# Varying a nanobody against a Streptomyces DUF2867 protein

The target was a DUF2867 domain-containing protein from Streptomyces: MDATEIPTLPFIDEHTTTVEANAAAVWRELDALMHGARGFRVAVSTPGHELALVGHHPFSTYALIFHLDEATSGHTRLTAQTRARFPGRAGTLYRRLVIGTGGHALVVRHMLRRVRKRAPQGRGELRDQPPPTCRQSTT

The starting binder was a 117-residue nanobody: QVQLVESGGGLVQPGGSLRLSCAASRSISSIIGVGWYRQAPGKERESVASHLVLGVTVYADSVKGRFTISRDNAKNTVYLQMNSLKPEDTAVYYCTTFFMVFDFTSWGQGTQVTVSS

The two are predicted to dock like this:
């Protein structure tokens, strides 16, 4: 499935959170979170703006679309949209069990909460900064 | 999060049978779906058989009528009965669970099945 086919998938839900970090920091944490997700292939990658991932398993063909909007400096609105098709009778049963119980929404909200908490902490300000001992020459 | 350990693979002649087992670290009775994938050398991993609650099953066309997936909730075990094995069934077989829209599968070591004369 390429990016132009994502709109053909039925809309499932959308969740939004505000992160107290700039779009670059949010992007870095989002990319780190999703990089380990084996059931996804990147369909759209626009750093700081949009990450769209697609995948499938026997009961679902899906897209997970993240949008980042830094409306205020240092504050990023992160939106996660799910689109999916559940093929056949088995897919219909599966959808009812996963979506109808609220389980999917909990998982997506958990993912957003992880990004919201981790991005402001600034993991690994890549510190190729010299250690303090390197600065003692200024004395 | 359920840890799964595959076993029961081996070397078998064409036309033979094997039964694979997948032991779960905790109860599988509440897990919506379980399934088997396989990966042959130089190929992508593919779905072979899946079992949902209420006894709903899905099979790849290449294995229909030859393979049967089942689960025993009392033993926390998923089975794959493989009959009429062919050389093209040679692969590492992996079990997994399905409980989300997305596939967040983490793969174990799997169990090797080799079908050769």
């Amino acid at each position: 499935m390429d990016a132009t086919e994502i709109p053909t998938l039925p809309f499932i839900d959308e969740h939004t959170t505000t992160v107290e970090a700039n779009a670059a920091a949010v992007w870095r944490e989002l990319d780190a979170l999703m990089h380990g997700a084996r059931g996804f292939r990147v369909a759209v990658s626009t750093p700081g703006h949009e990450l769209a991932l697609v995948g499938h398993h026997p009961f679902s063909t899906y897209a997970l679309i993240f949008h980042l909007d830094e409306a205020t400096s240092g504050h990023t609105r992160l939106t996660a949209q799910t689109r999916a098709r559940f093929p056949g009778r088995a897919g219909t049963l599966y959808r009812r069990l996963v979506i109808g119980t609220g389980g999917h929404a909990l998982v997506v909200r958990h993912m957003l909460r992880r990004v919201r908490k981790r991005a402001p902490q600034g993991r690994g300000e890549l510190r190729d900064q010299p250690p303090p001992t390197c600065r003692q020459s200024t004395t | 999060q359920v840890q799964l350990v595959e076993s029961g693979g081996g070397l078998v002649q064409p036309g033979g049978s094997l039964r694979l087992s997948c032991a779960a670290s905790r109860s599988i009775s509440s897990i919506i779906g379980v399934g088997w994938y396989r990966q042959a050398p130089g190929k992508e991993r593919e779905s072979v058989a899946s079992h949902l609650v209420l006894g709903v099953t899905v099979y790849a066309d290449s294995v229909k009528g030859r393979f049967t997936i089942s689960r025993d909730n009392a033993k926390n075990t998923v089975y794959l009965q493989m009959n009429s094995l062919k050389p093209e069934d040679t692969a590492v077989y992996y079990c997994t669970t399905f409980f989300m829209v997305f596939d967040f599968t983490s793969w174990g070591q799997g169990t090797q099945v080799t079908v050769s004369s």

The site combined a largely hydrophobic helical surface (target A90 to V108), strands bearing target H57, Y62, L64 and T82, and loops at target R38 to F40 and P58 to F59. The nanobody's CDR1 and CDR2 lay near target F59 and Y94, while CDR3 reached between the helical surface and the strands. Numbering runs sequentially along each chain, without an antibody scheme.

All structures and outcomes here were computed, and none was tested by experiment.

## 1. D103E/F104D

Binder D103 lay against target G39 and H57, with backbone hydrogen bonds to G39 and Y62, while binder F104 touched target F40 and M111. Here D103E/F104D sharply lowered predicted binding. E103 only grazed target R38, and D104 target H57. Losing both the hydrogen bonds and the aromatic packing probably explained the drop.

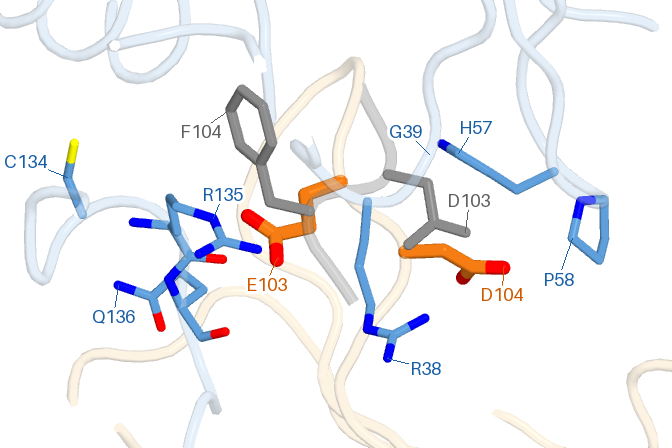
D103E/F104D near target R38, G39 and H57, with old side chains gray, new ones orange and target residues blue. Only one of the repeated predictions is pictured each time, with dashes for its possible hydrogen bonds; the text counts only contacts that most of the models share.

## 2. V101M/F102M

Binder V101 touched target Y62, F86, I99 and H104, its backbone bonding to H57 and S60. Binder F102 sat among target F40, Y62, L64, T82 and H104. Introduced together, the methionines gave a severely compromised predicted affinity. M101 reached only target H104, and M102 moved to target V107 and M111, suggesting that the flexible pair fitted poorly against the strands.

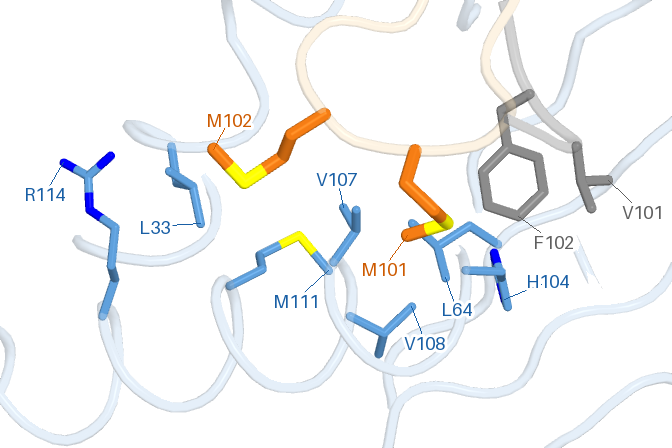
V101M/F102M near target H104, V107 and M111, with the earlier binder overlaid on the variant's pose.

## 3. V101T/D103W/S106E

Binder V101 and D103 both met target H57, while binder S106 brushed target R38. Versus the starting design, this variant was predicted to be much the weaker binder. The nanobody shifted, and W103 took up target F40, Y62 and L64, the original partners of binder F102. T101 lost the bonds to target H57 and S60. The bulky indole may have pulled the loop out of register.

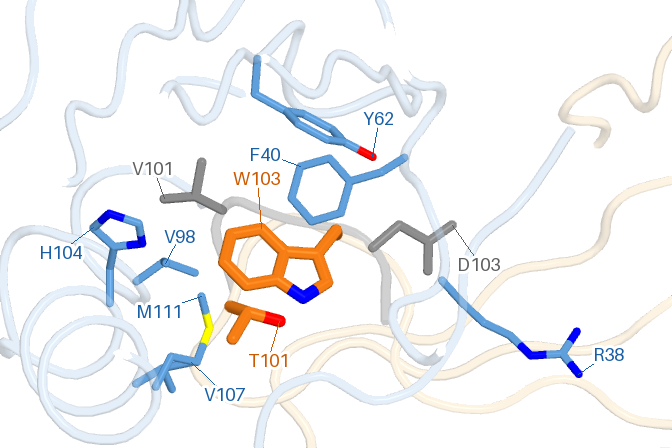
D103W and V101T near target F40, Y62, H104 and V107.

## 4. L52V

In CDR2, L52 rested on target F59, A90 and Y94. Here L52V lowered modelled binding. Valine touched target F59 and L93 but missed A90 and Y94, probably because it was too short to span this hydrophobic patch.

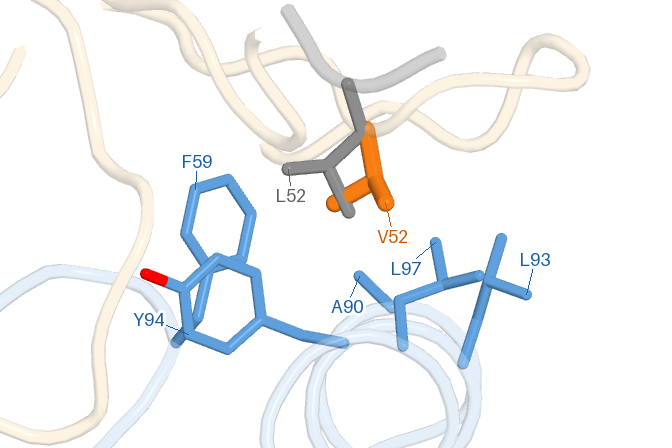
L52V beside target F59, A90, L93 and Y94.

## 5. F102H

Binder F102 occupied the pocket lined by target F40, Y62, L64, T82 and H104. Introduced into CDR3, F102H gave an improved predicted affinity, and this variant became the working design. Histidine kept those contacts except target H104 and added a hydrogen bond to the backbone of target A63. A flat ring with a polar nitrogen apparently suited the pocket in this setting.

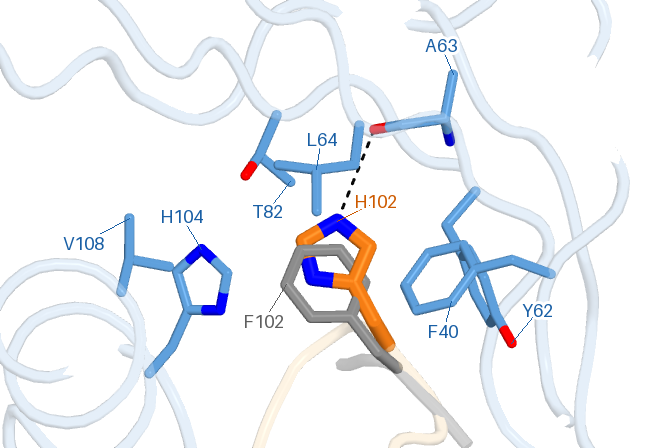
F102H among target F40, Y62, A63, L64 and T82.

## 6. F99L/D103I

Binder F99 touched target V107 and bonded through its backbone to target Y94, while binder D103 met target G39, H57 and Y62. Versus the working design, F99L/D103I was expected to bind far more weakly. The nanobody could not be placed reliably, so no contacts were available to explain the loss.

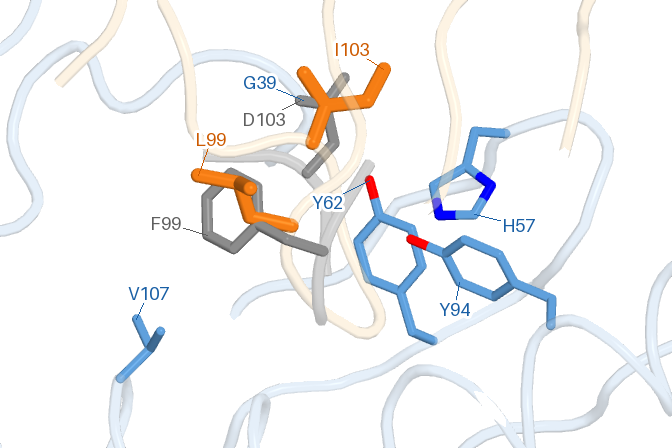
F99L/D103I with target G39, H57, Y62 and Y94.

## 7. I32S/V101I/S106R

In CDR1, I32 covered target Y94, L97 and V98. Binder V101 nestled against target T82, F86 and H104, and binder S106 had no consistent partner. Here the three changes greatly lowered computed binding. No dependable pose emerged. Serine may have given up hydrophobic packing, or isoleucine may have crowded its pocket, but neither was tested alone.

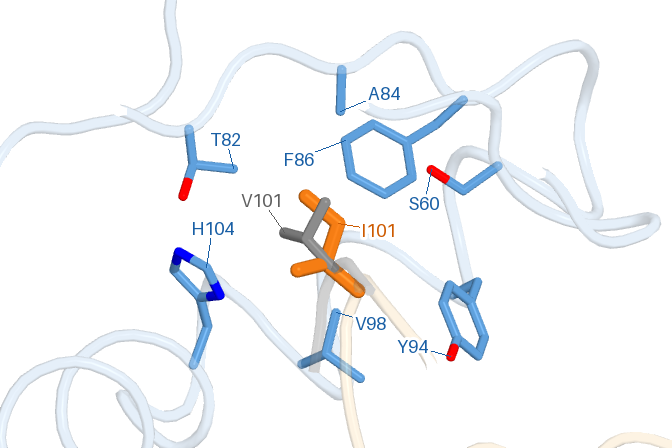
V101I with target T82, F86 and H104.

## 8. L52M/D103N

Binder L52 now touched target F59 and Y94, and binder D103 still met target G39, H57 and Y62. Introduced into the binder, L52M/D103N improved the predicted affinity, and both changes were carried forward.

M52 spread across target F59, A90, L93, Y94 and L97. N103 added packing against target Y62 and restored a backbone bond to G39, while binder R45 no longer lay near the like-charged target R38. Methionine's reach plausibly helped, consistent with the shorter valine's result, although asparagine may have contributed too.

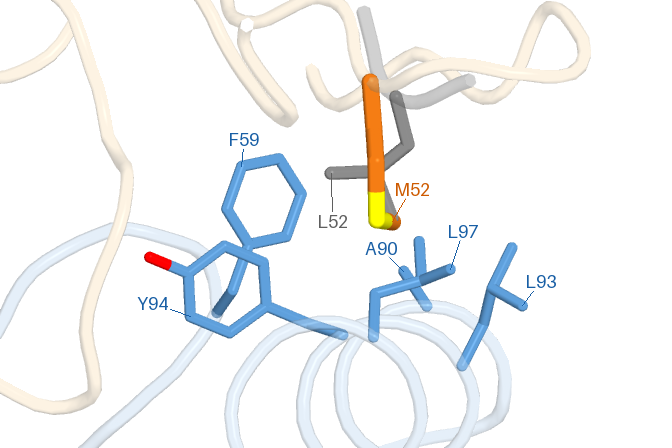
L52M beside target F59, A90, L93, Y94 and L97.

## 9. I32V/N103S/F104Y

Binder I32 touched target Y94, L97 and V98, binder N103 bonded to target G39 and Y62, and binder F104 met target M34, A37, F40 and M111. Versus the working design, this variant was predicted to be the weaker binder. V32 kept the same partners, but S103 lost target G39, and Y104 exchanged target M34 for V107. Binder R45 again approached target R38. The lost backbone bond and renewed repulsion may both have mattered.

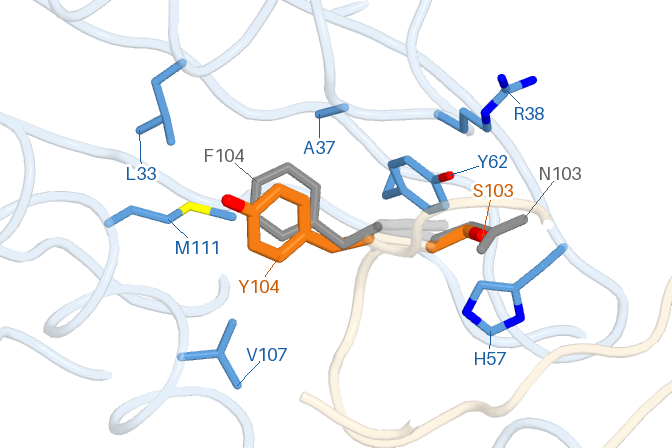
N103S and F104Y near target A37, H57, Y62 and M111.

## 10. F98Y/N103L

Binder F98 lay against target H57, P58, F59 and Y94, and binder N103 against target G39, H57 and Y62. Here F98Y/N103L steeply lowered predicted binding. The pose moved, Y98 lost target P58 and F59, and L103 slid to target A37 and R38. Backbone bonds from binder F99 to target Y94 and binder V101 to target S60 also disappeared, suggesting that CDR3 had been unseated.

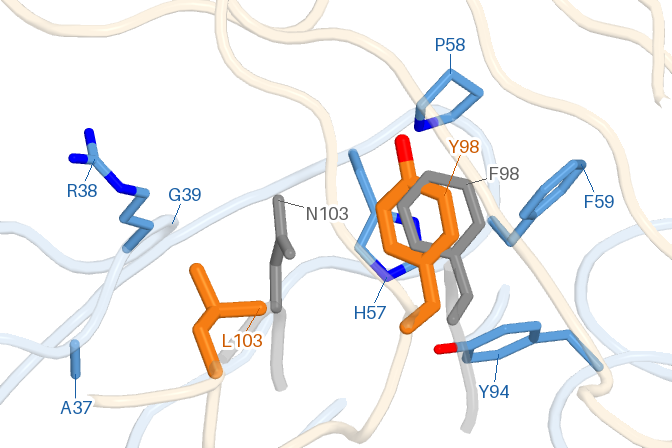
F98Y/N103L near target A37, R38, H57 and Y94.

## 11. F98Y/H102F/N103L

Binder F98 and N103 both touched target H57, while binder H102 filled its pocket and bonded to target A63. Introduced together, the three changes gave an improved computed affinity, and the variant became the working design.

Y98 held target H57, P58, F59 and Y94. L103 touched target G39 and H57 and kept the backbone bond to Y62, while F102 gave up target A63 and regained H104. Only position 102 distinguished this variant from the previous one, so the preferred ring depended on its neighbours. Phenylalanine probably let the loop stay seated when Y98 and L103 were present.

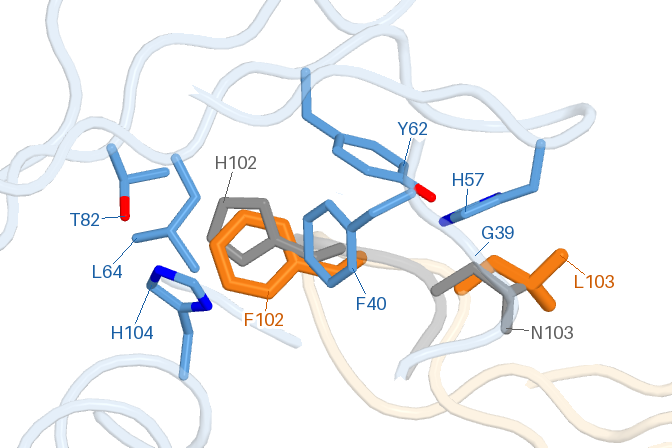
H102F and N103L among target G39, F40, H57, Y62 and H104.

## 12. S50G/S106G

In CDR2, S50 rested on target P58 and F59, while binder S106 skimmed target R38. Versus the working design, S50G/S106G was expected to bind more weakly. G50 scarcely reached the target loop, G106 remained peripheral, and binder L54 lost target L93. The glycines may have removed packing and loosened the backbone.

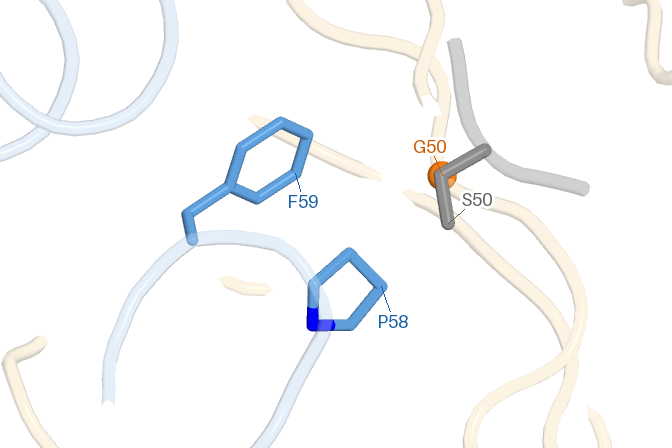
S50G beside target P58 and F59.

## 13. V101M/L103R

Binder V101 fitted among target Y62, T82, F86, I99 and H104, and binder L103 lay on target G39 and H57. Here V101M/L103R greatly lowered modelled binding. M101 lost target T82 and the bond to S60, and R103 made only glancing contacts. Methionine was probably too long for the pocket, and arginine may have been repelled by target R38.

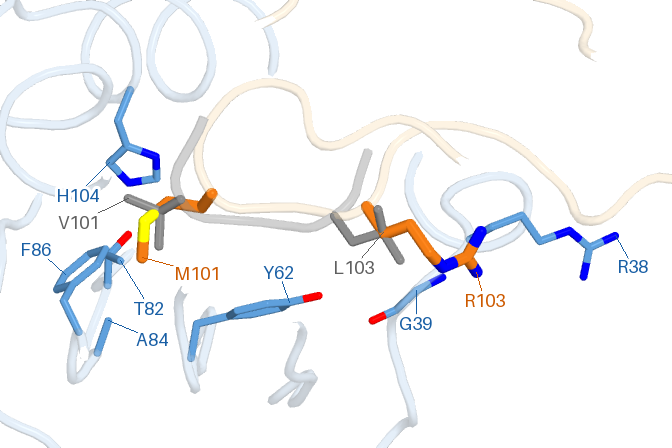
V101M/L103R near target R38, Y62, T82 and F86.

## 14. S50V/L54V/V101N

Binder S50 touched target P58 and F59, binder L54 touched target L93, and binder V101 filled the pocket by target F86. Introduced together, these changes left the predicted affinity badly compromised. The binding pose was uncertain. Burying a polar amide in place of valine could have been costly, but the CDR2 changes were also possible causes.

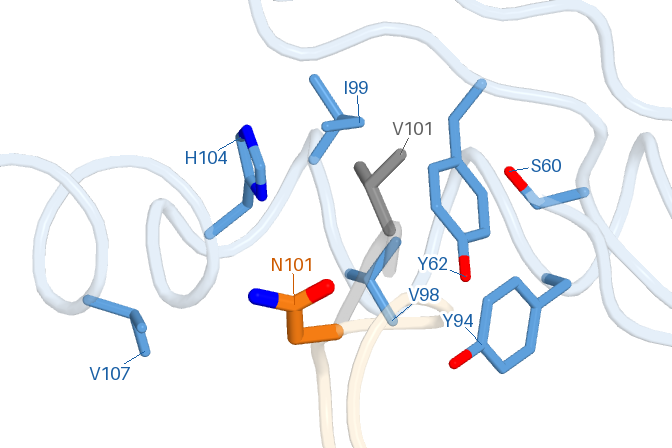
V101N near target Y62, I99 and H104, with the variant overlaid on the earlier design's pose.

## 15. M100Y/F102S

Binder M100 touched target V107, and binder F102 contacted target F40, Y62, L64, T82 and H104. Versus the working design, M100Y/F102S was computed to be a far weaker binder. Y100 added target H104, but S102 kept only target F40 and Y62, and binder F99 and V101 each lost backbone bonding. Removing the ring from the pocket was the likeliest cause.

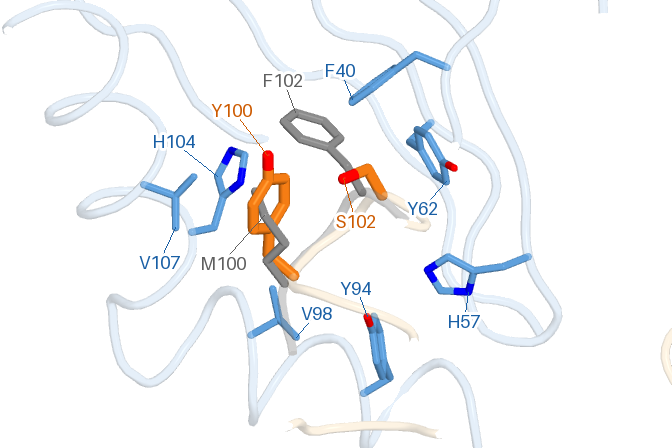
M100Y/F102S near target F40, Y62, H104 and V107.

## 16. Y98D/S106Y

Binder Y98 bridged target H57, P58, F59 and Y94, whereas binder S106 hardly reached target R38. Here Y98D/S106Y sharply lowered predicted binding. No reliable placement was found. A short, charged aspartate would plausibly be a poor substitute among these target rings, although its effect was not isolated.

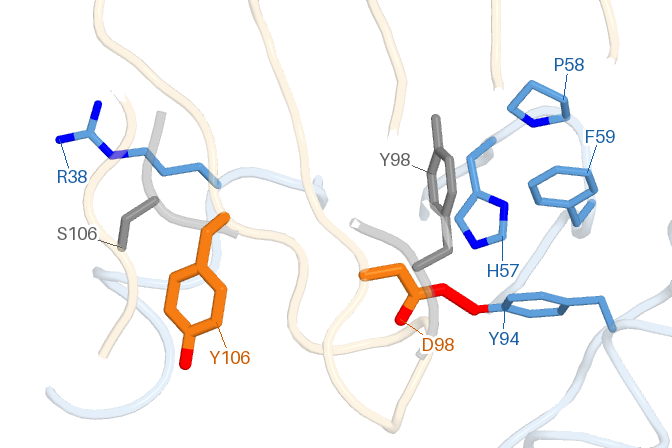
Y98D/S106Y with target R38, H57, P58, F59 and Y94.

## 17. S50V

Binder S50 sat against target P58 and F59. Introduced alone, S50V gave a severely compromised modelled affinity. Valine touched the same residues, so the contacts did not explain the result. Its branched side chain may have fitted less well than the small, polar serine.

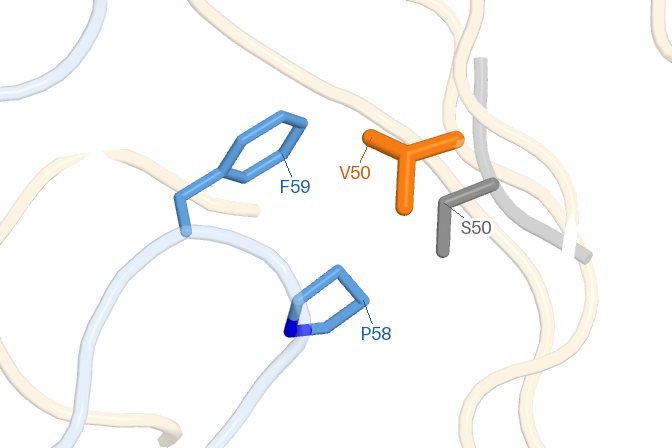
S50V beside target P58 and F59.

## 18. Y98Q/F99D/L103R

Binder Y98 spanned target H57 to F59 and Y94, the backbone of binder F99 bonded to target Y94, and binder L103 touched target G39 and H57. Versus the working design, this variant was predicted to bind far more weakly. Q98 kept only target H57, D99 and R103 made marginal contact, and binder V101 and F102 lost part of their hold. The polar replacements apparently loosened much of CDR3.

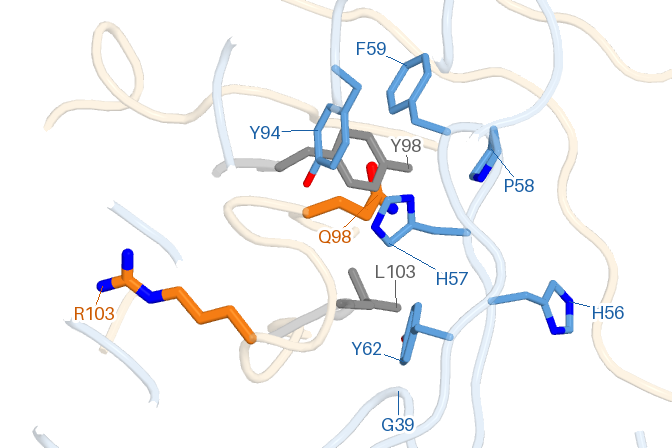
Y98Q and L103R near target G39, H57, F59 and Y94.

## The resulting design

The best design was variant 11, which differed from the start by L52M/F98Y/D103L. It was predicted to bind far better than the starting nanobody, with a confidently modelled interface.

Its sequence was: QVQLVESGGGLVQPGGSLRLSCAASRSISSIIGVGWYRQAPGKERESVASHMVLGVTVYADSVKGRFTISRDNAKNTVYLQMNSLKPEDTAVYYCTTYFMVFLFTSWGQGTQVTVSS

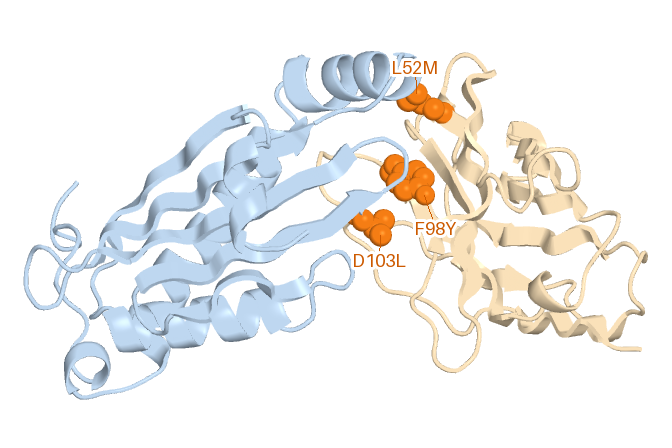
The final complex, with the target pale blue, the binder pale orange and the side chains of L52M/F98Y/D103L as orange spheres.

The predictions favored an interface carried by binder positions 98 to 103, with backbone hydrogen bonds to target H57, S60, Y62 and Y94. They favored an aromatic ring at 98 against the target P58 loop, a compact valine at 101 by target F86, and a ring at 102 by target F40 and L64. Binder positions 102 and 103 were best read together: histidine worked with aspartate or asparagine, whereas leucine at 103, alongside Y98, called for phenylalanine.

Elsewhere in the binder, the predictions favored a hydrophobic residue at 32, a small serine at 50 and a long hydrophobic side chain at 52. They disfavored valine at 50 or 52. Although these were tested only in combinations, they also disfavored every variant that replaced binder V101 or F104, removed the ring at 98 or 102, or put a long charged side chain at 103.